# Substitutions at a nanobody–galectin interface

The surface covered by the nanobody (VHH) studied here was a patch of β-strands and adjoining loops on a galectin from Cyprinodon variegatus, mixing charged, polar and hydrophobic side chains. All structures and effects on binding were computed from modelled interfaces, and none was measured.

Target sequence: GGTRRLNLVCLKHFLSNVPFPPRFYVNLRHLHGIALHYNPRLCENTVVRNSLLDGQWGTEERGGAMPFQKGQPFTLTIICKECSFRILVNEMFAHCFTHRFFPLHNINILEIDGDIQLTSVSF

Starting nanobody: QVQLQESGGGLVQAGGSLRLSCVASGRTDSLNNYVWFRQAPGKERKFVAAIVGGRPNYAESVKGRFTISRDNAKNTVHLQMNSLKPEDTAVYYCHSLHSNSDDEYWGKGTQVTVSS

This is the structural model for those sequences.
Amino acid sequence: GGTRRLNLVCLKHFLSNVPFPPRFYVNLRHLHGIALHYNPRLCENTVVRNSLLDGQWGTEERGGAMPFQKGQPFTLTIICKECSFRILVNEMFAHCFTHRFFPLHNINILEIDGDIQLTSVSF
Amino acid sequence: QVQLQESGGGLVQAGGSLRLSCVASGRTDSLNNYVWFRQAPGKERKFVAAIVGGRPNYAESVKGRFTISRDNAKNTVHLQMNSLKPEDTAVYYCHSLHSNSDDEYWGKGTQVTVSS
Repeated sequence: GGTRRLNLVCLKHFLSNVPFPPRFYVNLRHLHGIALHYNPRLCENTVVRNSLLDGQWGTEERGGAMPFQKGQPFTLTIICKECSFRILVNEMFAHCFTHRFFPLHNINILEIDGDIQLTSVSF
Repeated sequence: QVQLQESGGGLVQAGGSLRLSCVASGRTDSLNNYVWFRQAPGKERKFVAAIVGGRPNYAESVKGRFTISRDNAKNTVHLQMNSLKPEDTAVYYCHSLHSNSDDEYWGKGTQVTVSS
């Protein structure tokens, strides 16, 4: 496999009167599981990264940058490299997530949900 | 900052076994991921097996024949290769990275040759 790029641009965030801080996720998945679950949680001031393989969540990765701010637009770029996903927020390095699922070409489903307004997705 | 060194390759007859090792040195305290890749002459480098947070994953072509394991006390990852086939002939590379930085590490590779 080659390198693949996913660009997400969000121009609007949550209702300010929501009682809990916002969260959202981006899943890169195959038919039977999630190769990358990328889950910013503003309440916890962390981005949770994990996988769901063979019906089981793997080891959570939580360290590193928290580049998301309530009410601020962002771009999220996920680059599928040979050994890892390289993740950029606003064109700056945020995280690297070692692949747990192969083959990479079967990672062909994108799911996005949560407290964001999505303006564009490009490949 | 991190160096990976593979060993254990060699010549073996089809149906035989080999055990590869990858030893990590340097700033290894936050490495929690190791991947084996292989590259046959004239072909693209391909995934073989990974161990991340103690969980192994395998390419379909090696499931049931290869086993990846980690010895944290020795900063070493092993690839036990059983029931070897001529198609397994390749240079085998060890890879790791620090997940919170933009740094990746590759070994120099070890040759595995499976004769029919």

Residues were numbered sequentially along each chain, not by an antibody scheme. Every substitution was in the binder, and each step was made from and compared with the reference, the best design up to that point.

## 1. Ser99→Phe

The predicted outcome of Ser99→Phe, in CDR3, was a loss of affinity. Serine had formed a backbone-to-backbone hydrogen bond with target Cys96. Phenylalanine gave this up and lay against target Gly63, while binder Asn100 lost its hold on target Arg49, Gly63 and Gly64. The ring probably displaced its neighbour.

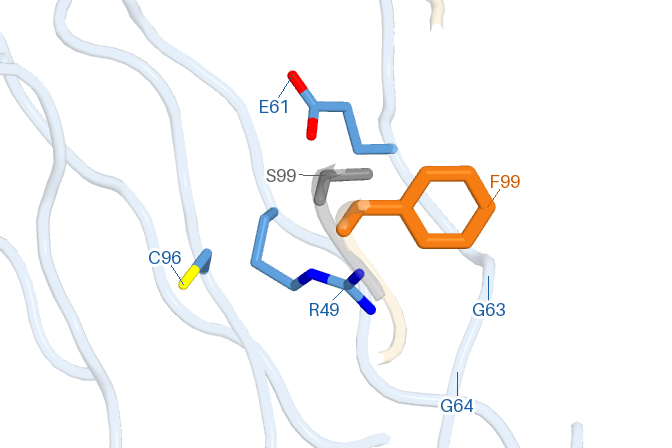
Ser99→Phe near target Gly63 and Cys96, with the old side chain gray, the new one orange and target residues blue. The close-ups each come from a single predicted structure, whose polar contacts are dashed; the description keeps to bonds found in a majority of the models.

## 2. Val52→Tyr

The Val52→Tyr variant was expected to bind far more weakly than the reference. This CDR2 valine had packed against target Thr98 and Arg100, and with tyrosine the complex could not be modelled reliably. A space suited to a small branched side chain may have been too tight for a ring.

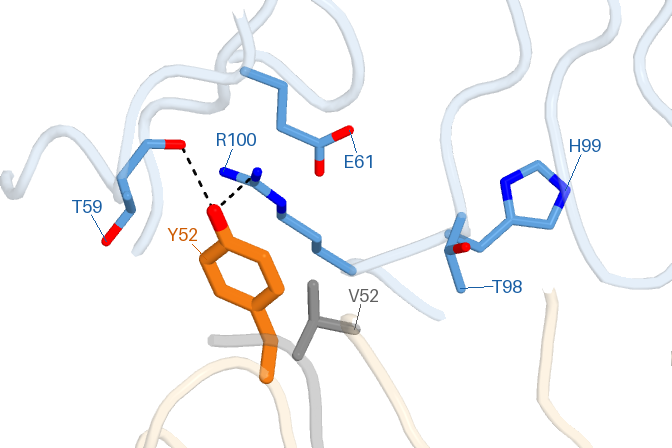
Val52→Tyr near target Thr98 and Arg100.

## 3. Asn57→Gly

The computed effect of Asn57→Gly, in CDR2, was detrimental. Asparagine had hydrogen-bonded to the backbone of target Arg100, whereas glycine, lacking a side chain, made no lasting contact. Added flexibility may have compounded the loss.

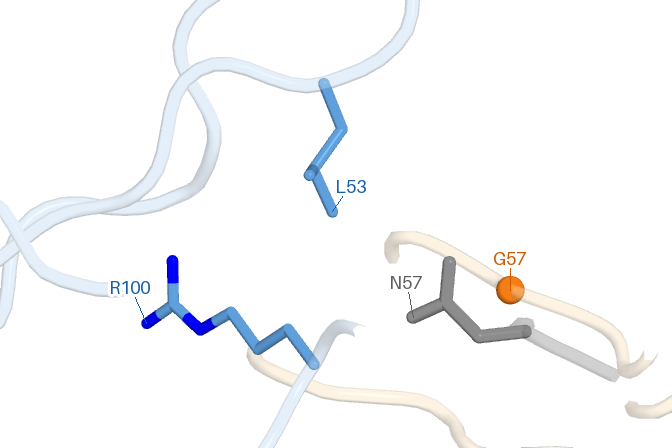
Asn57→Gly near target Leu53 and Arg100.

## 4. Asn57→Asp + His98→Glu

Asn57→Asp + His98→Glu gave a predicted loss of affinity. No dependable binding mode emerged. Aspartate lacked the amide hydrogens that asparagine might have donated to the backbone of target Arg100, while His98, in CDR3, had only grazed target Cys96. The two new negative charges could not be judged separately.

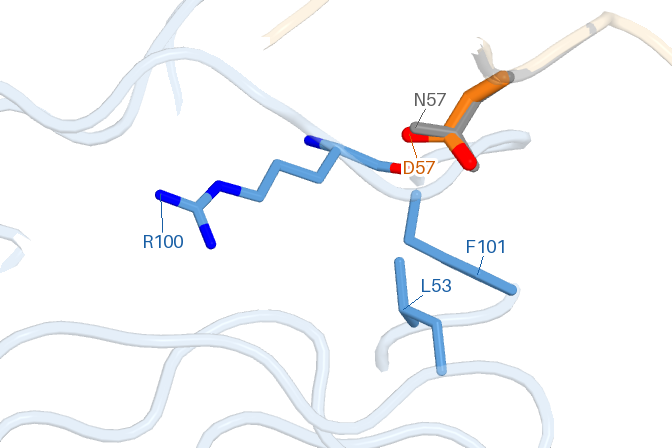
Asn57→Asp, overlaid on the earlier design's pose, near target Arg100 and Phe101.

## 5. Arg55→Gln

For Arg55→Gln, binding was expected to be stronger than the reference's. The CDR2 arginine had hydrogen-bonded to the backbone of target Trp57; glutamine instead bonded to both the backbone and side chain of target Thr59. A neutral amide, able to donate and accept, plausibly suited this polar loop. The variant became the reference.

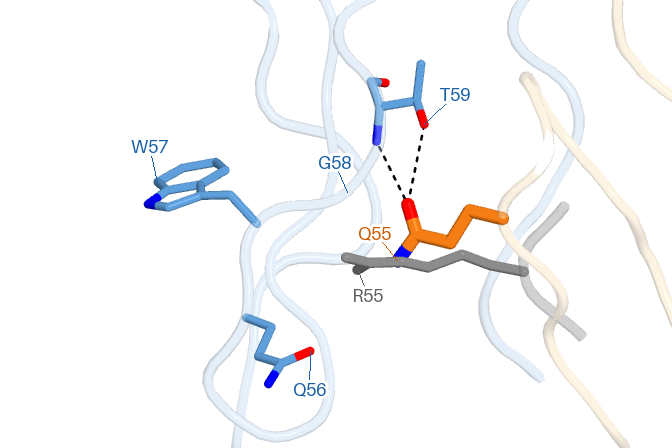
Arg55→Gln near target Trp57 and Thr59.

## 6. Asn33→Lys + Ser101→Asn

The modelled effect of Asn33→Lys + Ser101→Asn was severely detrimental. Asn33, in CDR1, had both hydrogen-bonded to and packed against target Thr98, whereas Ser101, in CDR3, had merely brushed target Phe93. The variant's placement was uncertain. Lysine replaced the better-engaged residue, but this step alone could not establish its responsibility.

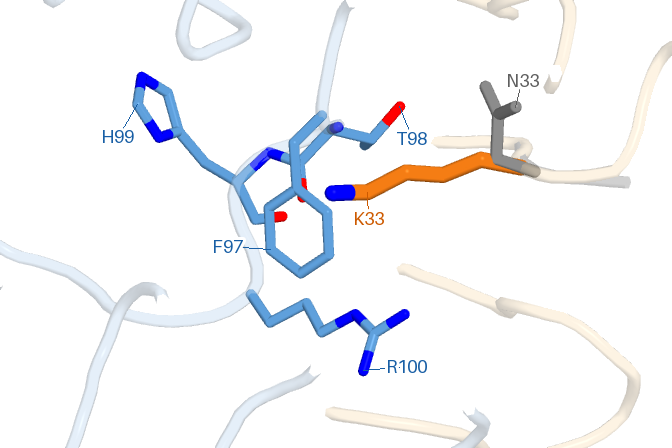
Asn33→Lys, overlaid on the earlier design's pose, near target Thr98.

## 7. Ser99→Pro

The prediction for Ser99→Pro was a gain of affinity. Proline kept the backbone hydrogen bond with target Cys96 and added packing against target Glu61, although binder Asp102 ceased to pack on target Arg86. Its compact ring may also have held CDR3 in a suitable shape. Pro99 joined Gln55 in the reference.

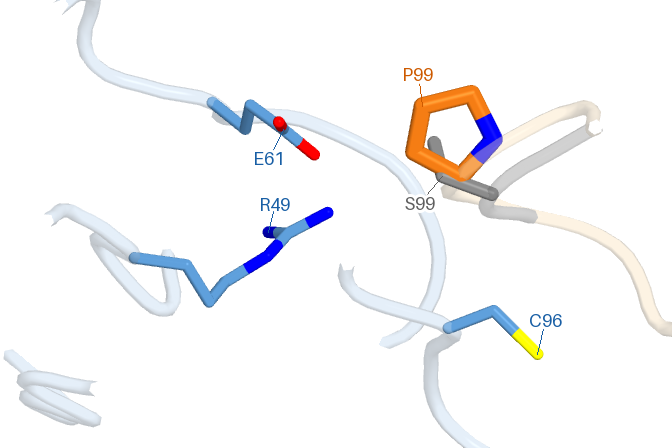
Ser99→Pro near target Glu61 and Cys96.

## 8. Asn33→Lys + Pro99→Ala

Much weaker binding was expected for Asn33→Lys + Pro99→Ala. The pair altered the residue bonded to target Thr98 and the one engaging target Glu61 and Cys96. As in step 6, which also introduced Lys33, no trustworthy complex was obtained.

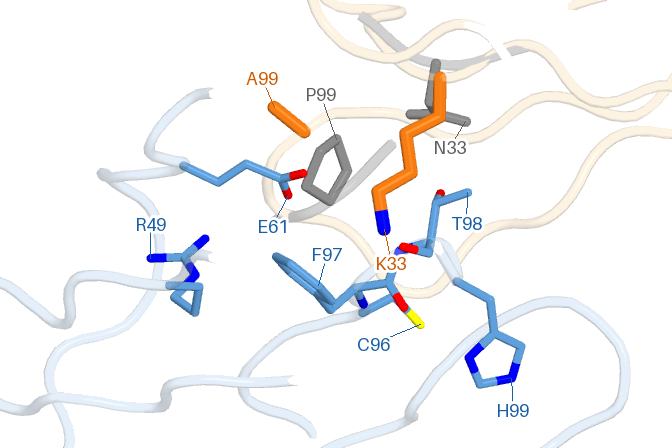
Asn33→Lys + Pro99→Ala, overlaid on the earlier design's pose, near target Glu61, Cys96 and Thr98.

## 9. Pro99→Ala

The predicted effect of Pro99→Ala alone was unfavorable. Alanine retained the backbone bond with target Cys96 but lost the packing on target Glu61. Because this decline was milder than in step 8, Lys33 probably caused the additional damage there, its long, charged side chain being a poor replacement beside target Thr98.

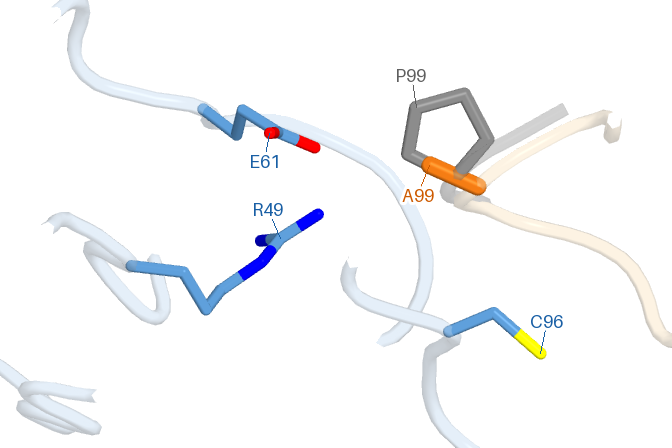
Pro99→Ala near target Glu61 and Cys96.

## 10. Pro99→Phe

Pro99→Phe produced a large predicted loss of affinity. The bond with target Cys96 survived, but packing shifted from target Glu61 to Gly63. Binder Asn100 again lost target Arg49 and Gly64, and renewed packing of binder Asp102 on target Arg86 did not compensate. As in step 1, crowding seemed likely.

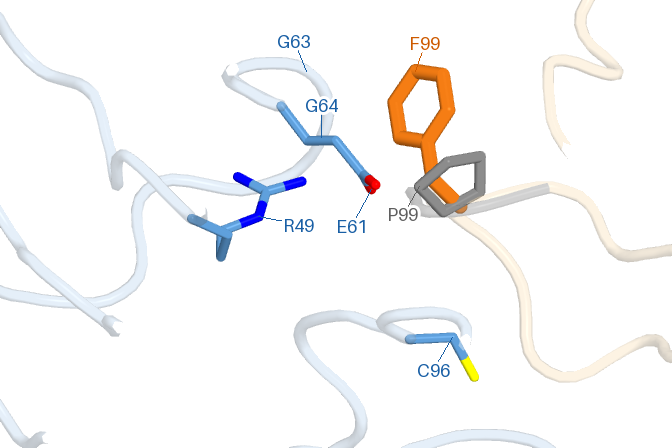
Pro99→Phe near target Arg49, Glu61, Gly63 and Gly64.

## 11. His95→Gly + Asp102→Pro

The His95→Gly + Asp102→Pro variant, altered twice in CDR3, was expected to bind more strongly than the reference. Glycine gave up the histidine's packing on target Cys83. Proline exchanged the aspartate's salt bridge with target Arg86 for a hydrogen bond from its own backbone to that residue, and still packed on target Phe93.

Elsewhere, binder Phe37, Asn57 and Leu97 gained packing on target Glu82, Arg100 and Cys83, respectively. A smaller residue and a stiffer loop may have let the surfaces settle together, though neither substitution was tested alone. Both were carried forward.

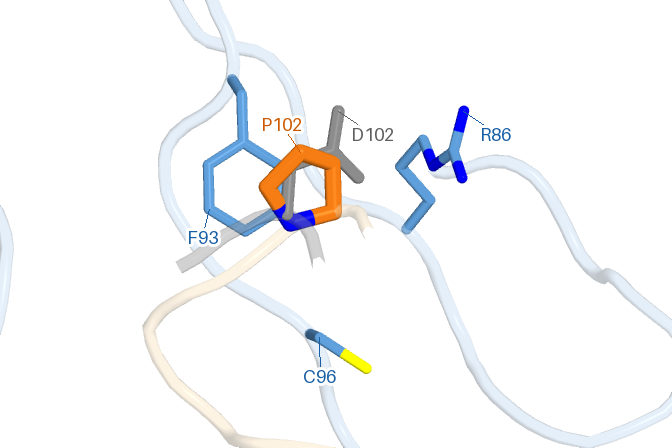
Asp102→Pro near target Arg86 and Phe93.

## 12. Pro99→Leu

The computed effect of Pro99→Leu was strongly detrimental. Where proline had engaged target Glu61 and Cys96, leucine yielded no reliable arrangement. Together with the phenylalanine variants, this suggested that a larger hydrophobic side chain could not replace proline's compact shape.

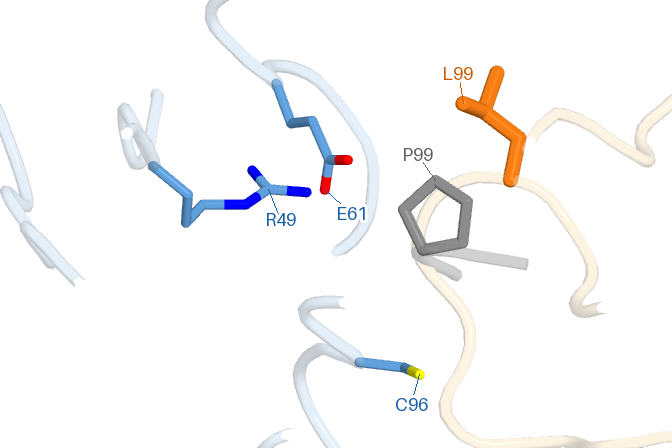
Pro99→Leu, overlaid on the earlier design's pose, near target Glu61 and Cys96.

## 13. Leu97→Arg + His98→Phe

A steep loss of affinity was predicted for Leu97→Arg + His98→Phe, both in CDR3. Leucine had packed against target Cys83 and Cys96, which histidine only skimmed in the case of Cys96. The variant could not be placed with confidence. A charge against these largely nonpolar cysteines was a plausible cause, but the phenylalanine could also have contributed.

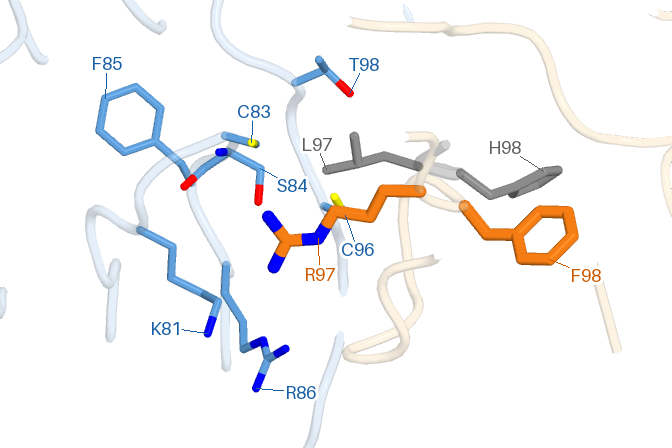
Leu97→Arg + His98→Phe, overlaid on the earlier design's pose, near target Cys83 and Cys96.

## 14. Gly53→Tyr

For Gly53→Tyr, in CDR2, expected binding fell far below the reference's. Glycine had scarcely reached target Thr59. Tyrosine packed on target Thr59 and Glu61, but binder Asn57 lost its packing on target Arg100. The new contacts may have come at the price of shifting the loop.

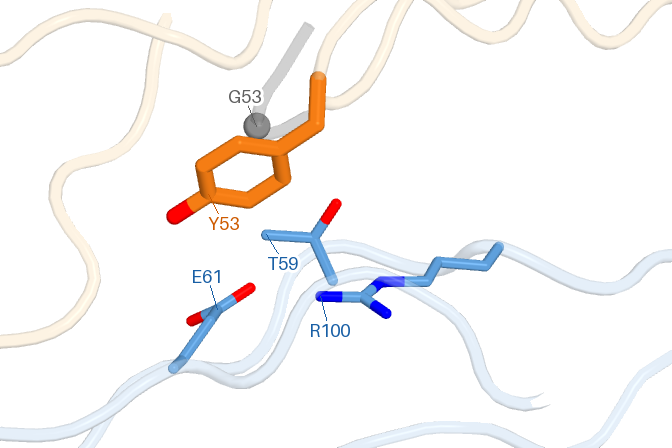
Gly53→Tyr near target Thr59, Glu61 and Arg100.

## 15. Pro99→Ser

The modelled effect of Pro99→Ser was detrimental. Serine kept the backbone bond with target Cys96 and hydrogen-bonded to target Glu61 instead of packing on it. Binder Gln55 also regained its bonds to target Thr59, which had lapsed in the reference. The added bonds did not explain the decline, which may have reflected the loss of proline's rigidity and fit.

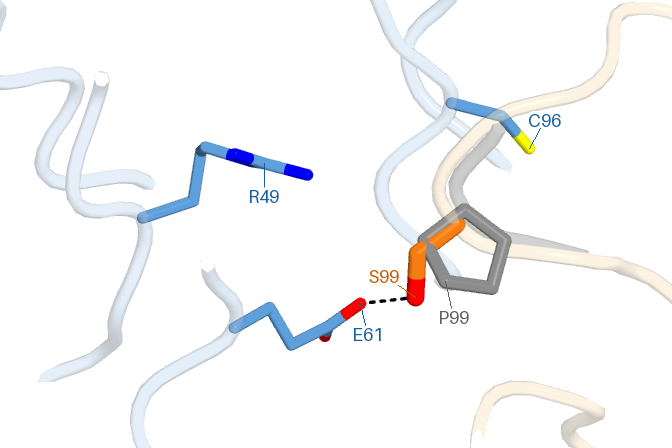
Pro99→Ser near target Glu61 and Cys96.

## 16. Asn57→Trp + Asn100→Gln

The predicted outcome of Asn57→Trp + Asn100→Gln was a large loss of affinity. The asparagines had packed on target Arg100 and Gly64, respectively, and the variant had no well-determined binding mode. Both replacements were larger, so either might have crowded the interface.

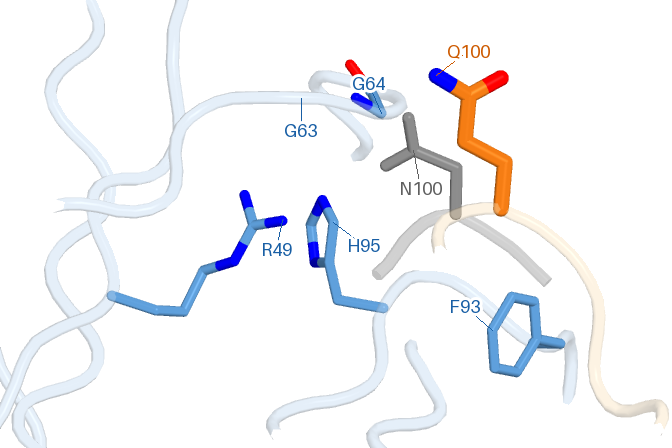
Asn100→Gln near target Arg49, Gly63 and Gly64.

## 17. Gly53→Phe

The Gly53→Phe variant was expected to bind more weakly than the reference. Where glycine had lightly touched target Thr59, the ring packed on target Glu61, and binder Asn57 again lost target Arg100. The decline was smaller than with tyrosine, but the shared loss suggested that aromatic bulk disturbed CDR2.

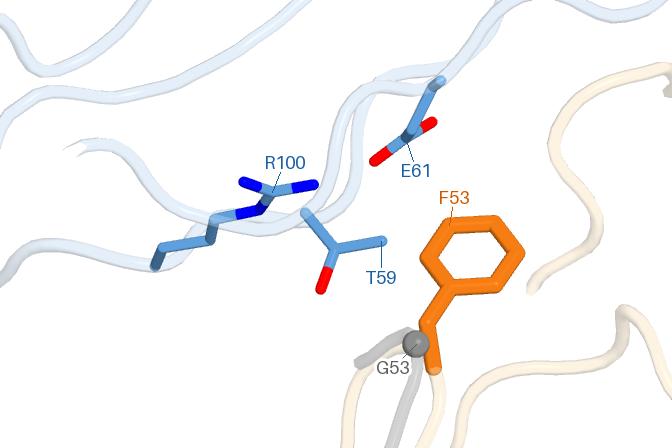
Gly53→Phe near target Thr59, Glu61 and Arg100.

## 18. Pro102→Leu

The predicted effect of Pro102→Leu was markedly detrimental. Proline had packed on target Phe93 and bonded through its backbone to target Arg86; leucine left the complex poorly defined. Since leucine is also hydrophobic, proline's shape or backbone restraint probably mattered more than nonpolar character.

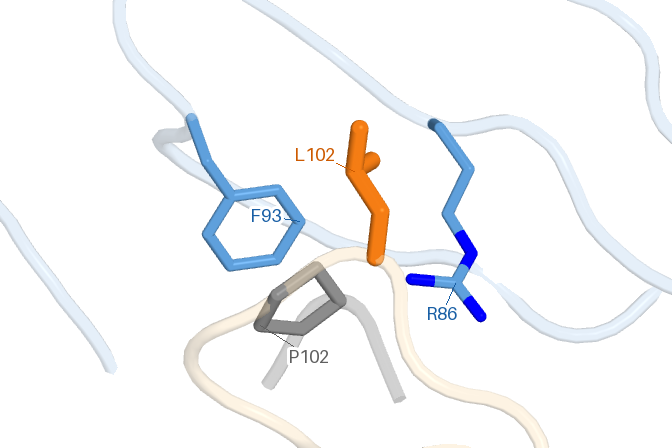
Pro102→Leu near target Arg86 and Phe93.

## The final design and the target's preferences

The best design overall came from step 11 and carried Arg55→Gln + His95→Gly + Ser99→Pro + Asp102→Pro. It was predicted to bind far more strongly than the starting nanobody, through a confidently modelled interface.

Final nanobody: QVQLQESGGGLVQAGGSLRLSCVASGRTDSLNNYVWFRQAPGKERKFVAAIVGGQPNYAESVKGRFTISRDNAKNTVHLQMNSLKPEDTAVYYCGSLHPNSPDEYWGKGTQVTVSS

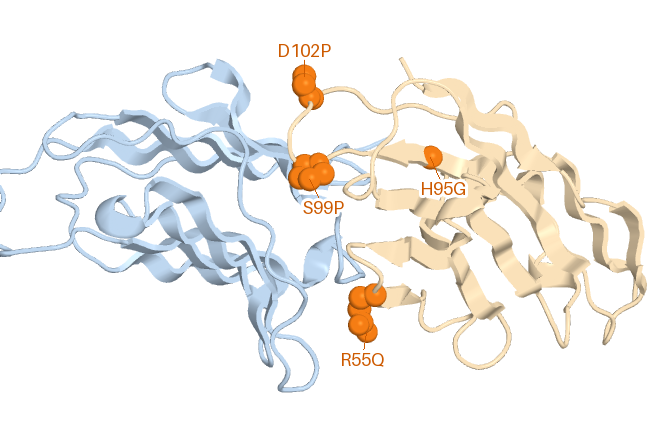
The whole final complex, with the target pale blue, the binder pale orange and side chains differing from the start as orange spheres.

The predictions favored a compact, probably stiff CDR3 along the target's strands. Binder Pro99 met target Glu61 and Cys96, and Pro102, introduced together with Gly95, met target Arg86 and Phe93. Nonpolar Leu97 covered target Cys83 and Cys96, and Asn100 rested on target Gly64. The framework contributed contacts that were never varied: Phe37 on target Glu82 and Cys83, Trp106 on Cys83, Phe47 on target Phe102, and an Arg45 salt bridge with target Glu82.

In the other binder loops, the predictions favored modest side chains: Asn33 and Val52 against target Thr98, Asn57 against target Arg100, and glycine at 53. Glutamine was preferred to arginine at 55, although its bonds to target Thr59 did not persist in the final model.

They disfavored aromatic rings at binder positions 52, 53 and 99, leucine in place of either proline, glycine at 57, and probably lysine at 33. Added bulk or extra hydrogen bonds did not ensure stronger predicted binding, and the better choice appeared to be small, well-fitted residues that left their neighbours in place.